Design review of a minibinder against an Oscillospiraceae sensory transduction regulator

The surface that this binder covers on its target, a sensory transduction regulator from Oscillospiraceae, consists of one face of a helix, the edge of a neighbouring strand and the loops around them. Hydrophobic side chains lie between helix and strand, with charged and polar ones along the rim. The binder has 88 residues and meets this surface mainly through three strands, helped by two helices. All structures and binding effects described here are computed, and none has been measured in a laboratory.

Target sequence: MLSSTRQFTDAMDNKGIKYEYKGTTDSGKDVVVLRYTCENISTLTLQFFFDEDCKSVAIRMFDLVKFPESKLPTMLAAINQQNARFRFVKFVIDTNDHTVQAEADVAFRSHDVGDICLEYVSRCINICDDAYPELMKALWG

Starting binder sequence: DEEEREEVRKAKEIAREVKRRVAELLKEGKELSEEEVKRLFNEVARELFGDVKLVVNVIEDSSGEVLVFARFEGGVVIHALGFPIRPQ

Predicted starting complex, target first:
């Protein structure tokens, strides 16, 4: 377990927050997963990919919305609106599988990893859940 | 399964009522601590569903909003919701 990963898991343990440590990828990244039901999103999964150098983490929320290829222009406009609405977390479309995902990328300097990652747990969940109704309205409305 | 769907339904009803009460307190110029939020969740849970208890964990972000994680004691579904706890 990387030192940055341990700072995050220690911070969550201190708060009683449940998570799953998935271990290390072939590229040396540590993976931590959080999964919750939300007010709007039925299941939201946060994946933290800690870089081997312990200087950053990529946070990914895959498969927020699945949409038909014909809706691509509509969904591009919808995510642009949500990206203008929120800081910290950005929505991106994967054009290969026609899904909307959310992303955050965070840098560290020293022993502040735990507090920063907890901040982003809150921000990622709140922003994704707040944006989700508008993304679904664009898809079906 | 059906039991998990019932946990989600109850959690959403509790969450809705907690958010409503917090919003009223904020309109009165009051604010809540993390411990007051935890107590409010359990108070509402008992009012709505009787003999139930929640395990509640709270993160406060730098903007003064909280993210709350609520689970029924003995349950497996963890419900997450955010709301402000300080007047704006």

The target's hydrophobic patch comprises I17, Y36, L118, V121 and I125. Its helix also presents E119, S122, R123 and N126, its strand offers the backbone of T37, and its loops carry K15, K18 and E39. Every substitution is in the binder, and each variant is made from and compared with the running best, initially the starting design.

The first variant combines D61W and S63R. Binder D61, on the first strand, hydrogen bonds to target S122 and lies near the like charge of target E119, while S63, in the following loop, only grazes target R123. Carrying both substitutions, the design is predicted to bind more strongly than the start. W61 rests against target E119, S122 and R123, and R63 finds no steady partner. Binder S62 loses its hydrogen bonding to target E119, and binder I59 its contact with target V121. Removing a negative charge beside a glutamate plausibly helps, although neither substitution can be credited alone. Both are carried forward.

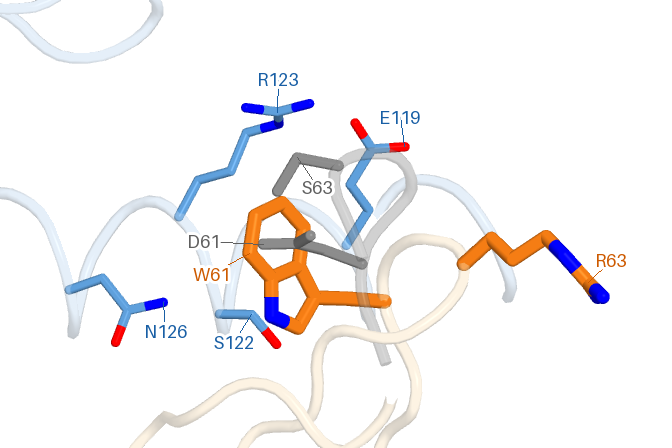
D61W and S63R near target E119, S122, R123 and N126, with old side chains in gray, new ones in orange and target residues in blue. Throughout, dashed lines are the polar contacts of just the one model drawn; the text counts only contacts that most of the models share.

R71Q comes together with A80M. Binder R71, on the second strand, sits near the positive charge of target K18. Binder A80, on the third strand, nestles against target Y36 and I125 and pairs its backbone with that of target T37. Per the model, binding moves sharply downward. No reliable bound arrangement emerges, so there are no new contacts to read. Methionine may be too large where the strands pair, but the loss of the arginine could also be responsible.

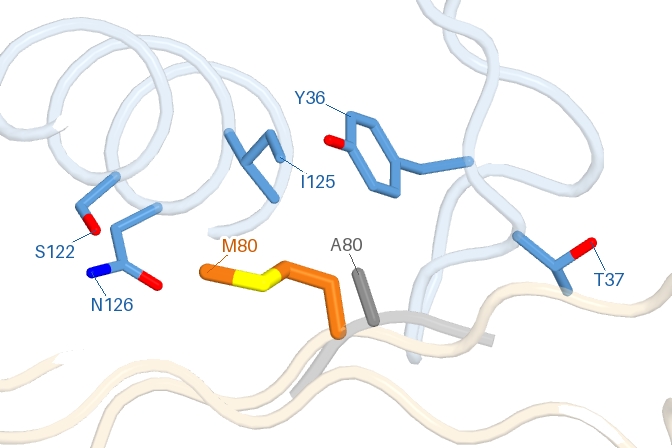
A80M with target Y36, T37, S122, I125 and N126.

R71K alone keeps the positive charge near target K18 but puts it on a somewhat shorter side chain. Predicted binding to the target is reduced. The lysine makes no lasting contact with the target, and the contacts do not explain the decline. Positive charge by itself apparently cannot stand in for arginine here.

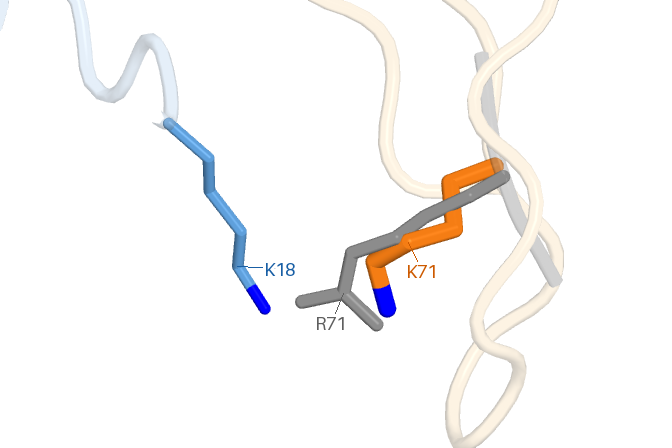
R71K beside target K18.

The next variant pairs A15N with F69Y. Binder A15, on the first helix, is just within reach of target E39, while F69, on the second strand, lies against target I17, Y36 and I125. With these substitutions, the design is expected to be a far weaker binder than the running best. The model cannot place it on the target with confidence. Each change adds a polar group to a nonpolar side chain, and this variant cannot separate their effects.

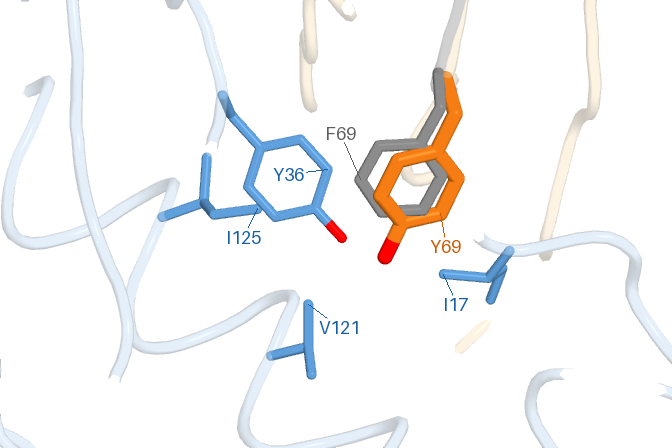
F69Y among target I17, Y36, V121 and I125.

F69D and L81F change the same phenylalanine on the hydrophobic patch and a third-strand leucine that leans on target E39. Modelled binding falls far below that of the running best. D69 touches and hydrogen bonds to target Y36 but no longer reaches target I17 or I125, and F81 stays against target E39. Among other shifts, binder L67 leaves target V121 and binder K19 gains a salt bridge to target E39. The likely cost is a charge placed where a ring covered hydrophobic surface, though L81F may contribute.

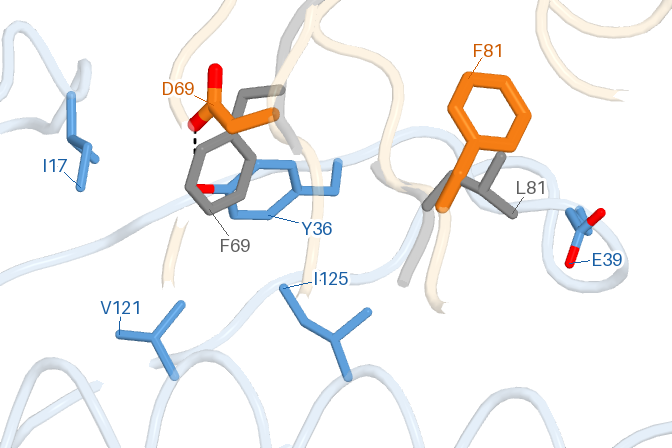
F69D and L81F with target I17, Y36, E39, V121 and I125.

F69Y by itself adds just a hydroxyl to the ring that contacts target I17, Y36 and I125. Computed binding is greatly reduced, again without a dependable bound structure. This substitution is therefore enough to account for the result of its pairing with A15N, whose own effect remains unknown. The site probably lacks either the room for a hydroxyl or a well-placed partner to make up for the water it would shed.

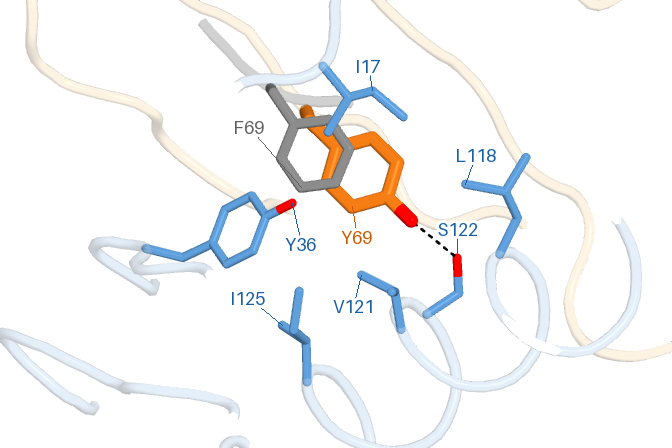
F69Y with target I17, Y36, L118, V121, S122 and I125.

R71Y and A80V put a ring in place of the arginine near target K18 and a branched side chain in place of the alanine against target Y36 and I125. Carrying the pair, the binder is predicted to be much weaker than the running best. Y71 lies against target K18, and V80 keeps the alanine's contacts, including the backbone bond to target T37. Some contacts appear elsewhere, but binder I59 loses target L118 and binder W61 loses target E119. Added bulk may alter how the sheet sits on the target helix, with the share of each substitution unresolved.

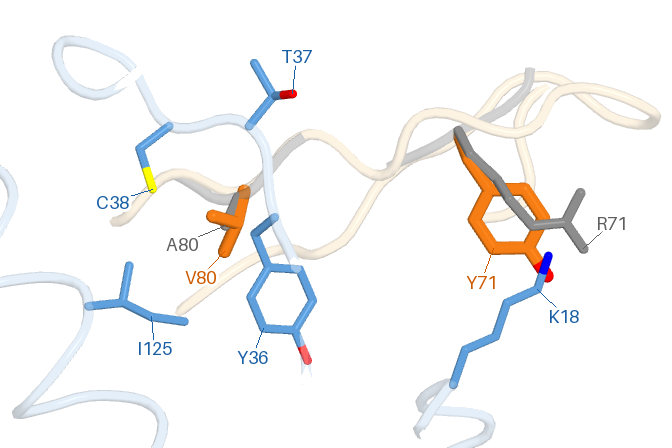
A80V and R71Y with target K18, Y36, T37, C38 and I125.

W61D with A80N restores the starting aspartate where tryptophan covers target E119, S122 and R123, and puts an amide where alanine meets target Y36 and I125. In the model, binding drops steeply, and no trustworthy complex forms. The starting design docks with D61, which casts suspicion on a larger, polar residue at binder position 80. Renewed repulsion from target E119 may add to the loss.

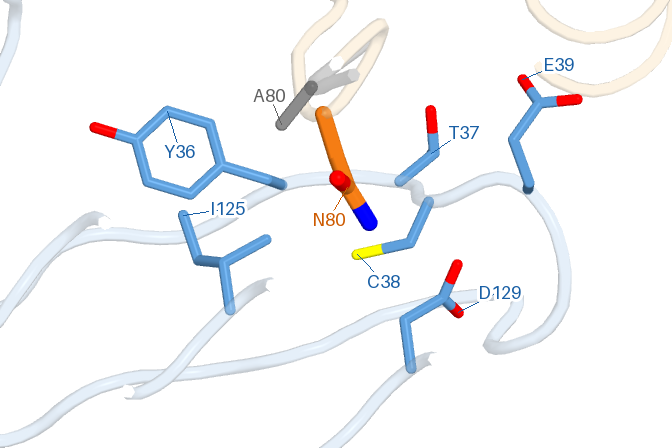
A80N, with the variant laid onto the earlier design's pose, near target Y36, T37, C38, E39, I125 and D129.

V77L lengthens a binder loop residue that lightly brushes target T37. Predicted binding is essentially unchanged. The leucine has no consistent contact with the target, suggesting that this side chain contributes little at the edge of the interface. The running best keeps its valine.

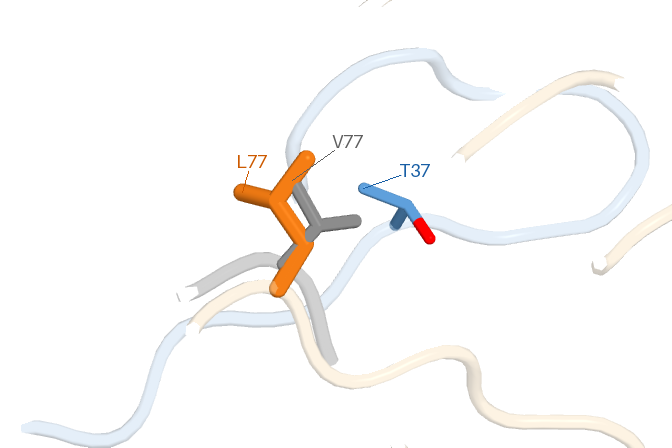
V77L beside target T37.

V8I and I78V act around the target strand. Binder V8, on the first helix, scarcely meets target T37, while I78, on the third strand, contacts target K18 and Y36 and pairs with the backbone of target T37. With both changes, the design is expected to bind more weakly than the running best. I8 now rests on target T37. V78 keeps the backbone pairing and target Y36 but loses target K18, and binder K12 comes away from target E39. Valine's shorter reach may be the cost, though the two changes are not tested apart.

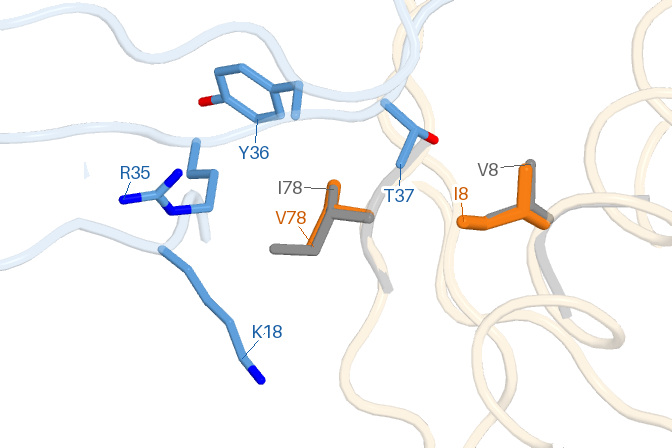
I78V and V8I with target K18, R35, Y36 and T37.

K12M removes the charge from a first-helix residue that lies against target E39. Per the model, binding moves downward. The methionine only skims target C38 and E39, and binder H79 and L81 also lose hold of that glutamate. A new salt bridge to it from binder K19 does not make up the difference. The lysine at binder position 12 probably helps keep the acidic side chain where the third strand can reach it.

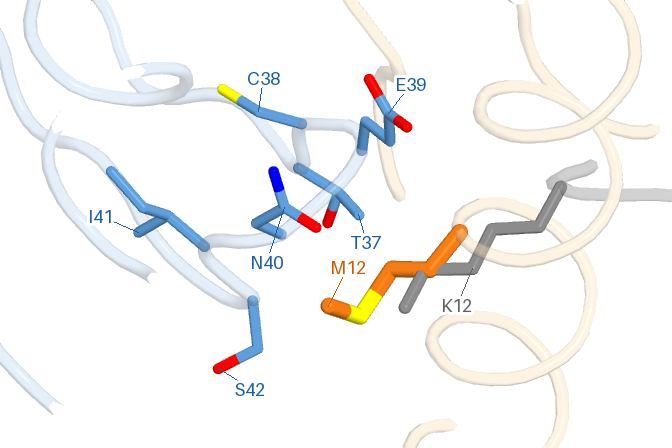
K12M with target T37, C38, E39, N40, I41 and S42.

R71M replaces the arginine near target K18 with a long, neutral side chain. Binding to the target is reduced in the prediction. M71 makes only glancing contact with target K18, and binder N57 loses its hydrogen bond to the backbone of target K15. Relieving an apparent charge repulsion brings no net benefit, so the arginine presumably does something that its target contacts do not reveal.

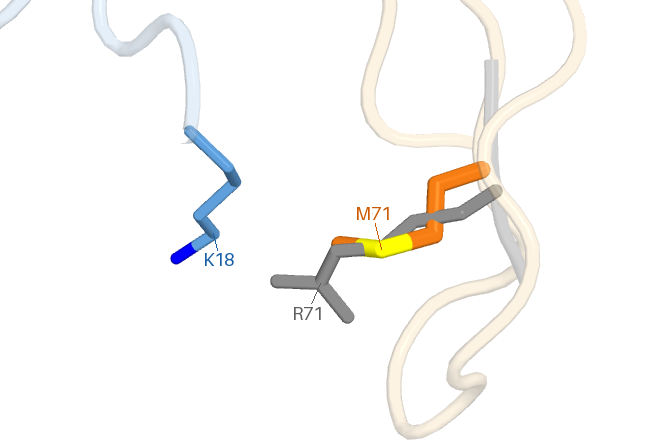
R71M beside target K18.

A15E puts an acid on the binder's first helix, where alanine has only marginal contact with target E39. Carrying it, the design is predicted to be a far weaker binder than the running best. It finds no convincing position on the target. Repulsion between the glutamates is a reasonable explanation, as is crowding in a space that suits alanine.

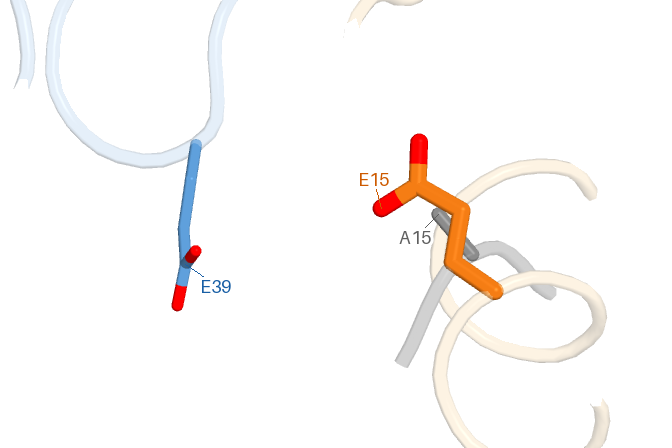
A15E beside target E39.

R71V exchanges the arginine near target K18 for a short, branched residue of a kind generally comfortable in strands. Computed binding moves a long way downward. The valine does not steadily engage the target, binder N57 loses its bond to the backbone of target K15, and binder I59 separates from target L118. These losses on the first strand suggest that binder position 71 influences how the wider sheet is seated.

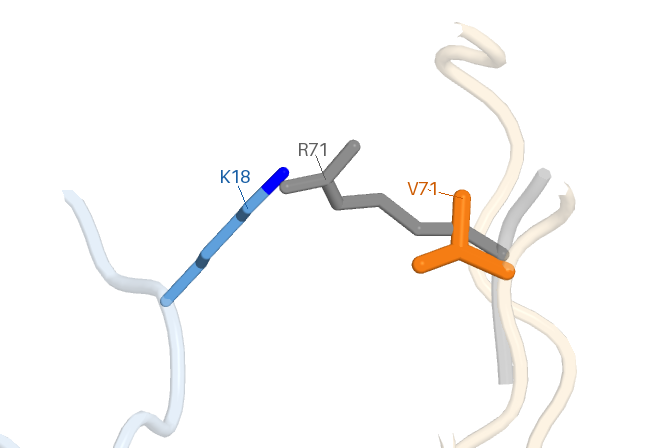
R71V beside target K18.

K12W is combined with N57Q. Binder K12 lies against target E39, and N57, on the first strand, touches target G16 and hydrogen bonds to the backbone of target K15. Predicted binding is greatly reduced. W12 still contacts target E39, but Q57 only grazes target K15, G16 and I17. Binder H79 loses its hydrogen bonds to target T37 and E39, and binder I59 leaves target L118, although binder K19 gains a salt bridge to target E39. The longer amide may overshoot its backbone partner while tryptophan disturbs the polar contacts by the acidic loop, and either could dominate.

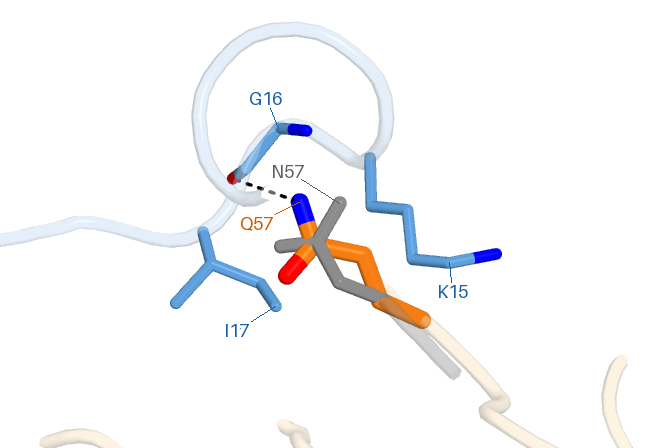
N57Q with target K15, G16 and I17.

R71F places a nonpolar ring where the arginine neighbours target K18. The resulting binder is expected to be much weaker than the running best. F71 settles against target K18 and binder F69 gains target V121, but binder K12 loses target E39 and binder N57 loses target G16. As in the variant containing R71Y, closer contact with the target lysine accompanies a poorer prediction, perhaps because accommodating a ring disturbs the fit elsewhere.

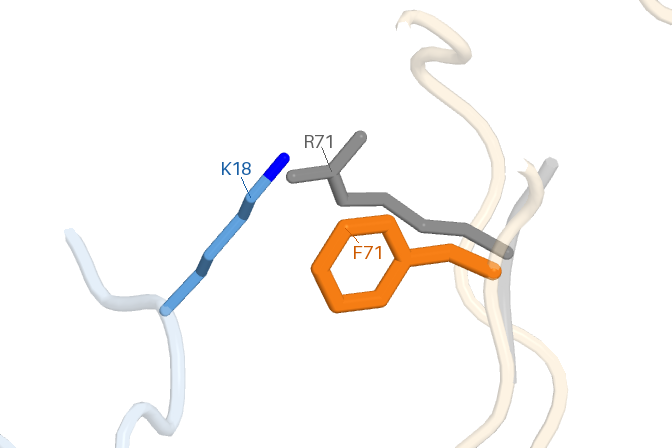
R71F beside target K18.

L67T puts a smaller, hydroxyl-bearing residue on the second strand, where leucine contacts target V121, S122 and I125. Per the model, binding moves upward. T67 stays against target S122 and hydrogen bonds to both it and target N126, while binder F69 now reaches target V121. Threonine seems to suit this border between polar and hydrophobic surface, meeting the polar side chains of the helix and leaving the valine to the neighbouring ring. L67T joins D61W and S63R in the running best.

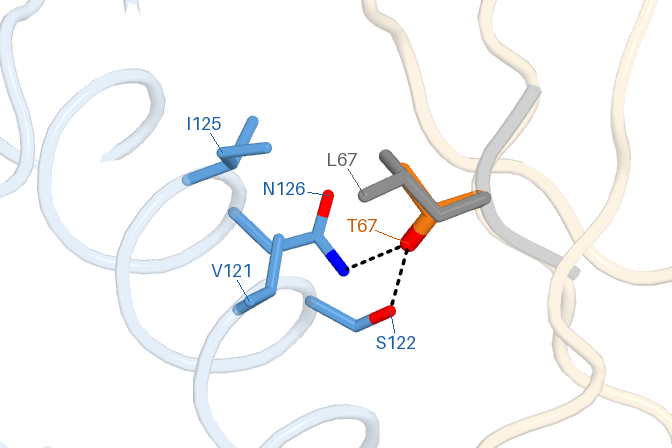
L67T with target V121, S122, I125 and N126.

W61N replaces the tryptophan lying across target E119, S122 and R123 with a small, neutral amide. Predicted binding to the target is improved. N61 hydrogen bonds to target S122, binder I59 gains contact with target V121 and S122, and the backbone of binder V58 bonds to target K15. Binder R71 is no longer close to target K18, and binder H79 stops pressing against target E39. Asparagine plausibly offers the original aspartate's hydrogen bond without its charge, and its small size may let the first strand sit closer. N61 is carried forward.

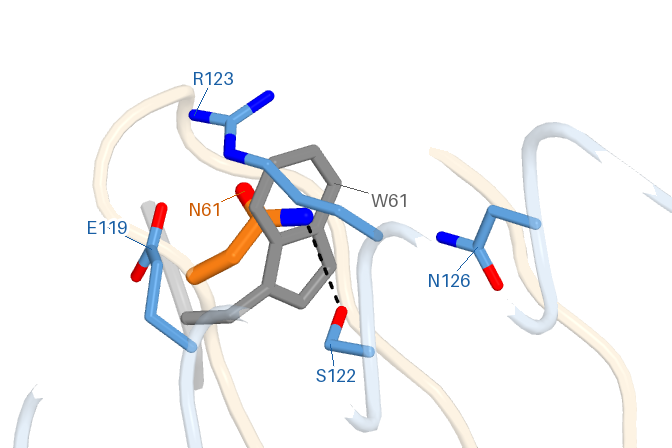
W61N with target E119, S122, R123 and N126.

K19R comes with A80Q. Binder K19, on the first helix, has only slight contact with target E39, while A80 fits against target Y36 and I125 at the strand pairing. Carrying both, the design is predicted to bind far more weakly than the running best. The binder shifts on the target, and R19 has no steady partner. Q80 keeps the backbone bond to target T37 and hydrogen bonds to target N126, but leaves the hydrophobic patch. The salt bridge from binder E34 to target K15 is among the other losses. Glutamine probably does not fit the alanine's space, although K19R cannot be cleared.

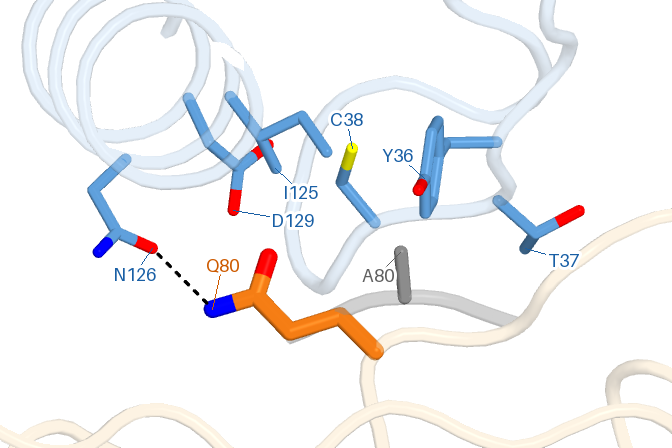
A80Q with target Y36, T37, C38, I125, N126 and D129.

The best design overall is the one produced by W61N, which differs from the start by D61N, S63R and L67T. It is predicted to bind far better than the starting design, and its interface is modelled with confidence.

Final binder sequence: DEEEREEVRKAKEIAREVKRRVAELLKEGKELSEEEVKRLFNEVARELFGDVKLVVNVIENSRGEVTVFARFEGGVVIHALGFPIRPQ

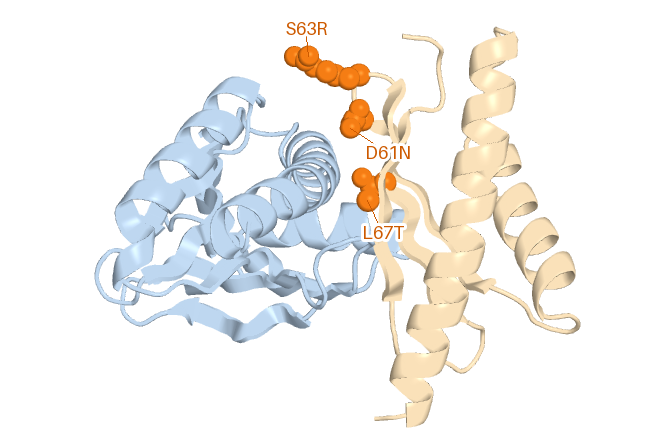
The whole final complex, with the target in pale blue, the binder in pale orange and the side chains that differ from the start as orange spheres.

The predictions favor a binder that pairs a strand with the backbone of target T37, through binder I78 and A80, and covers the adjacent hydrophobic patch with closely fitting nonpolar side chains. Binder F69 is central, lying on target I17, Y36, V121 and I125, and binder I59 extends the cover to target L118. Alanine at binder position 80 and isoleucine at 78 are the safer choices, although their replacements all come with a second substitution.

Along the polar side of the target helix, the predictions favor small, neutral hydrogen-bonding residues: binder N61 for target S122, and binder T67 for target S122 and N126. Binder R63 is retained, but its own value is untested. At the rim, the favored design keeps binder K12 and H79 at target E39, binder E34 and N57 at target K15, and arginine at binder position 71, which outperforms every replacement tried for reasons the contacts leave unclear. The changes to avoid in the binder, on these predictions, are a hydroxyl or probably a charge at 69, an acid at 15, loss of the lysine at 12 and, less certainly, an acid at 61 or added bulk at 80.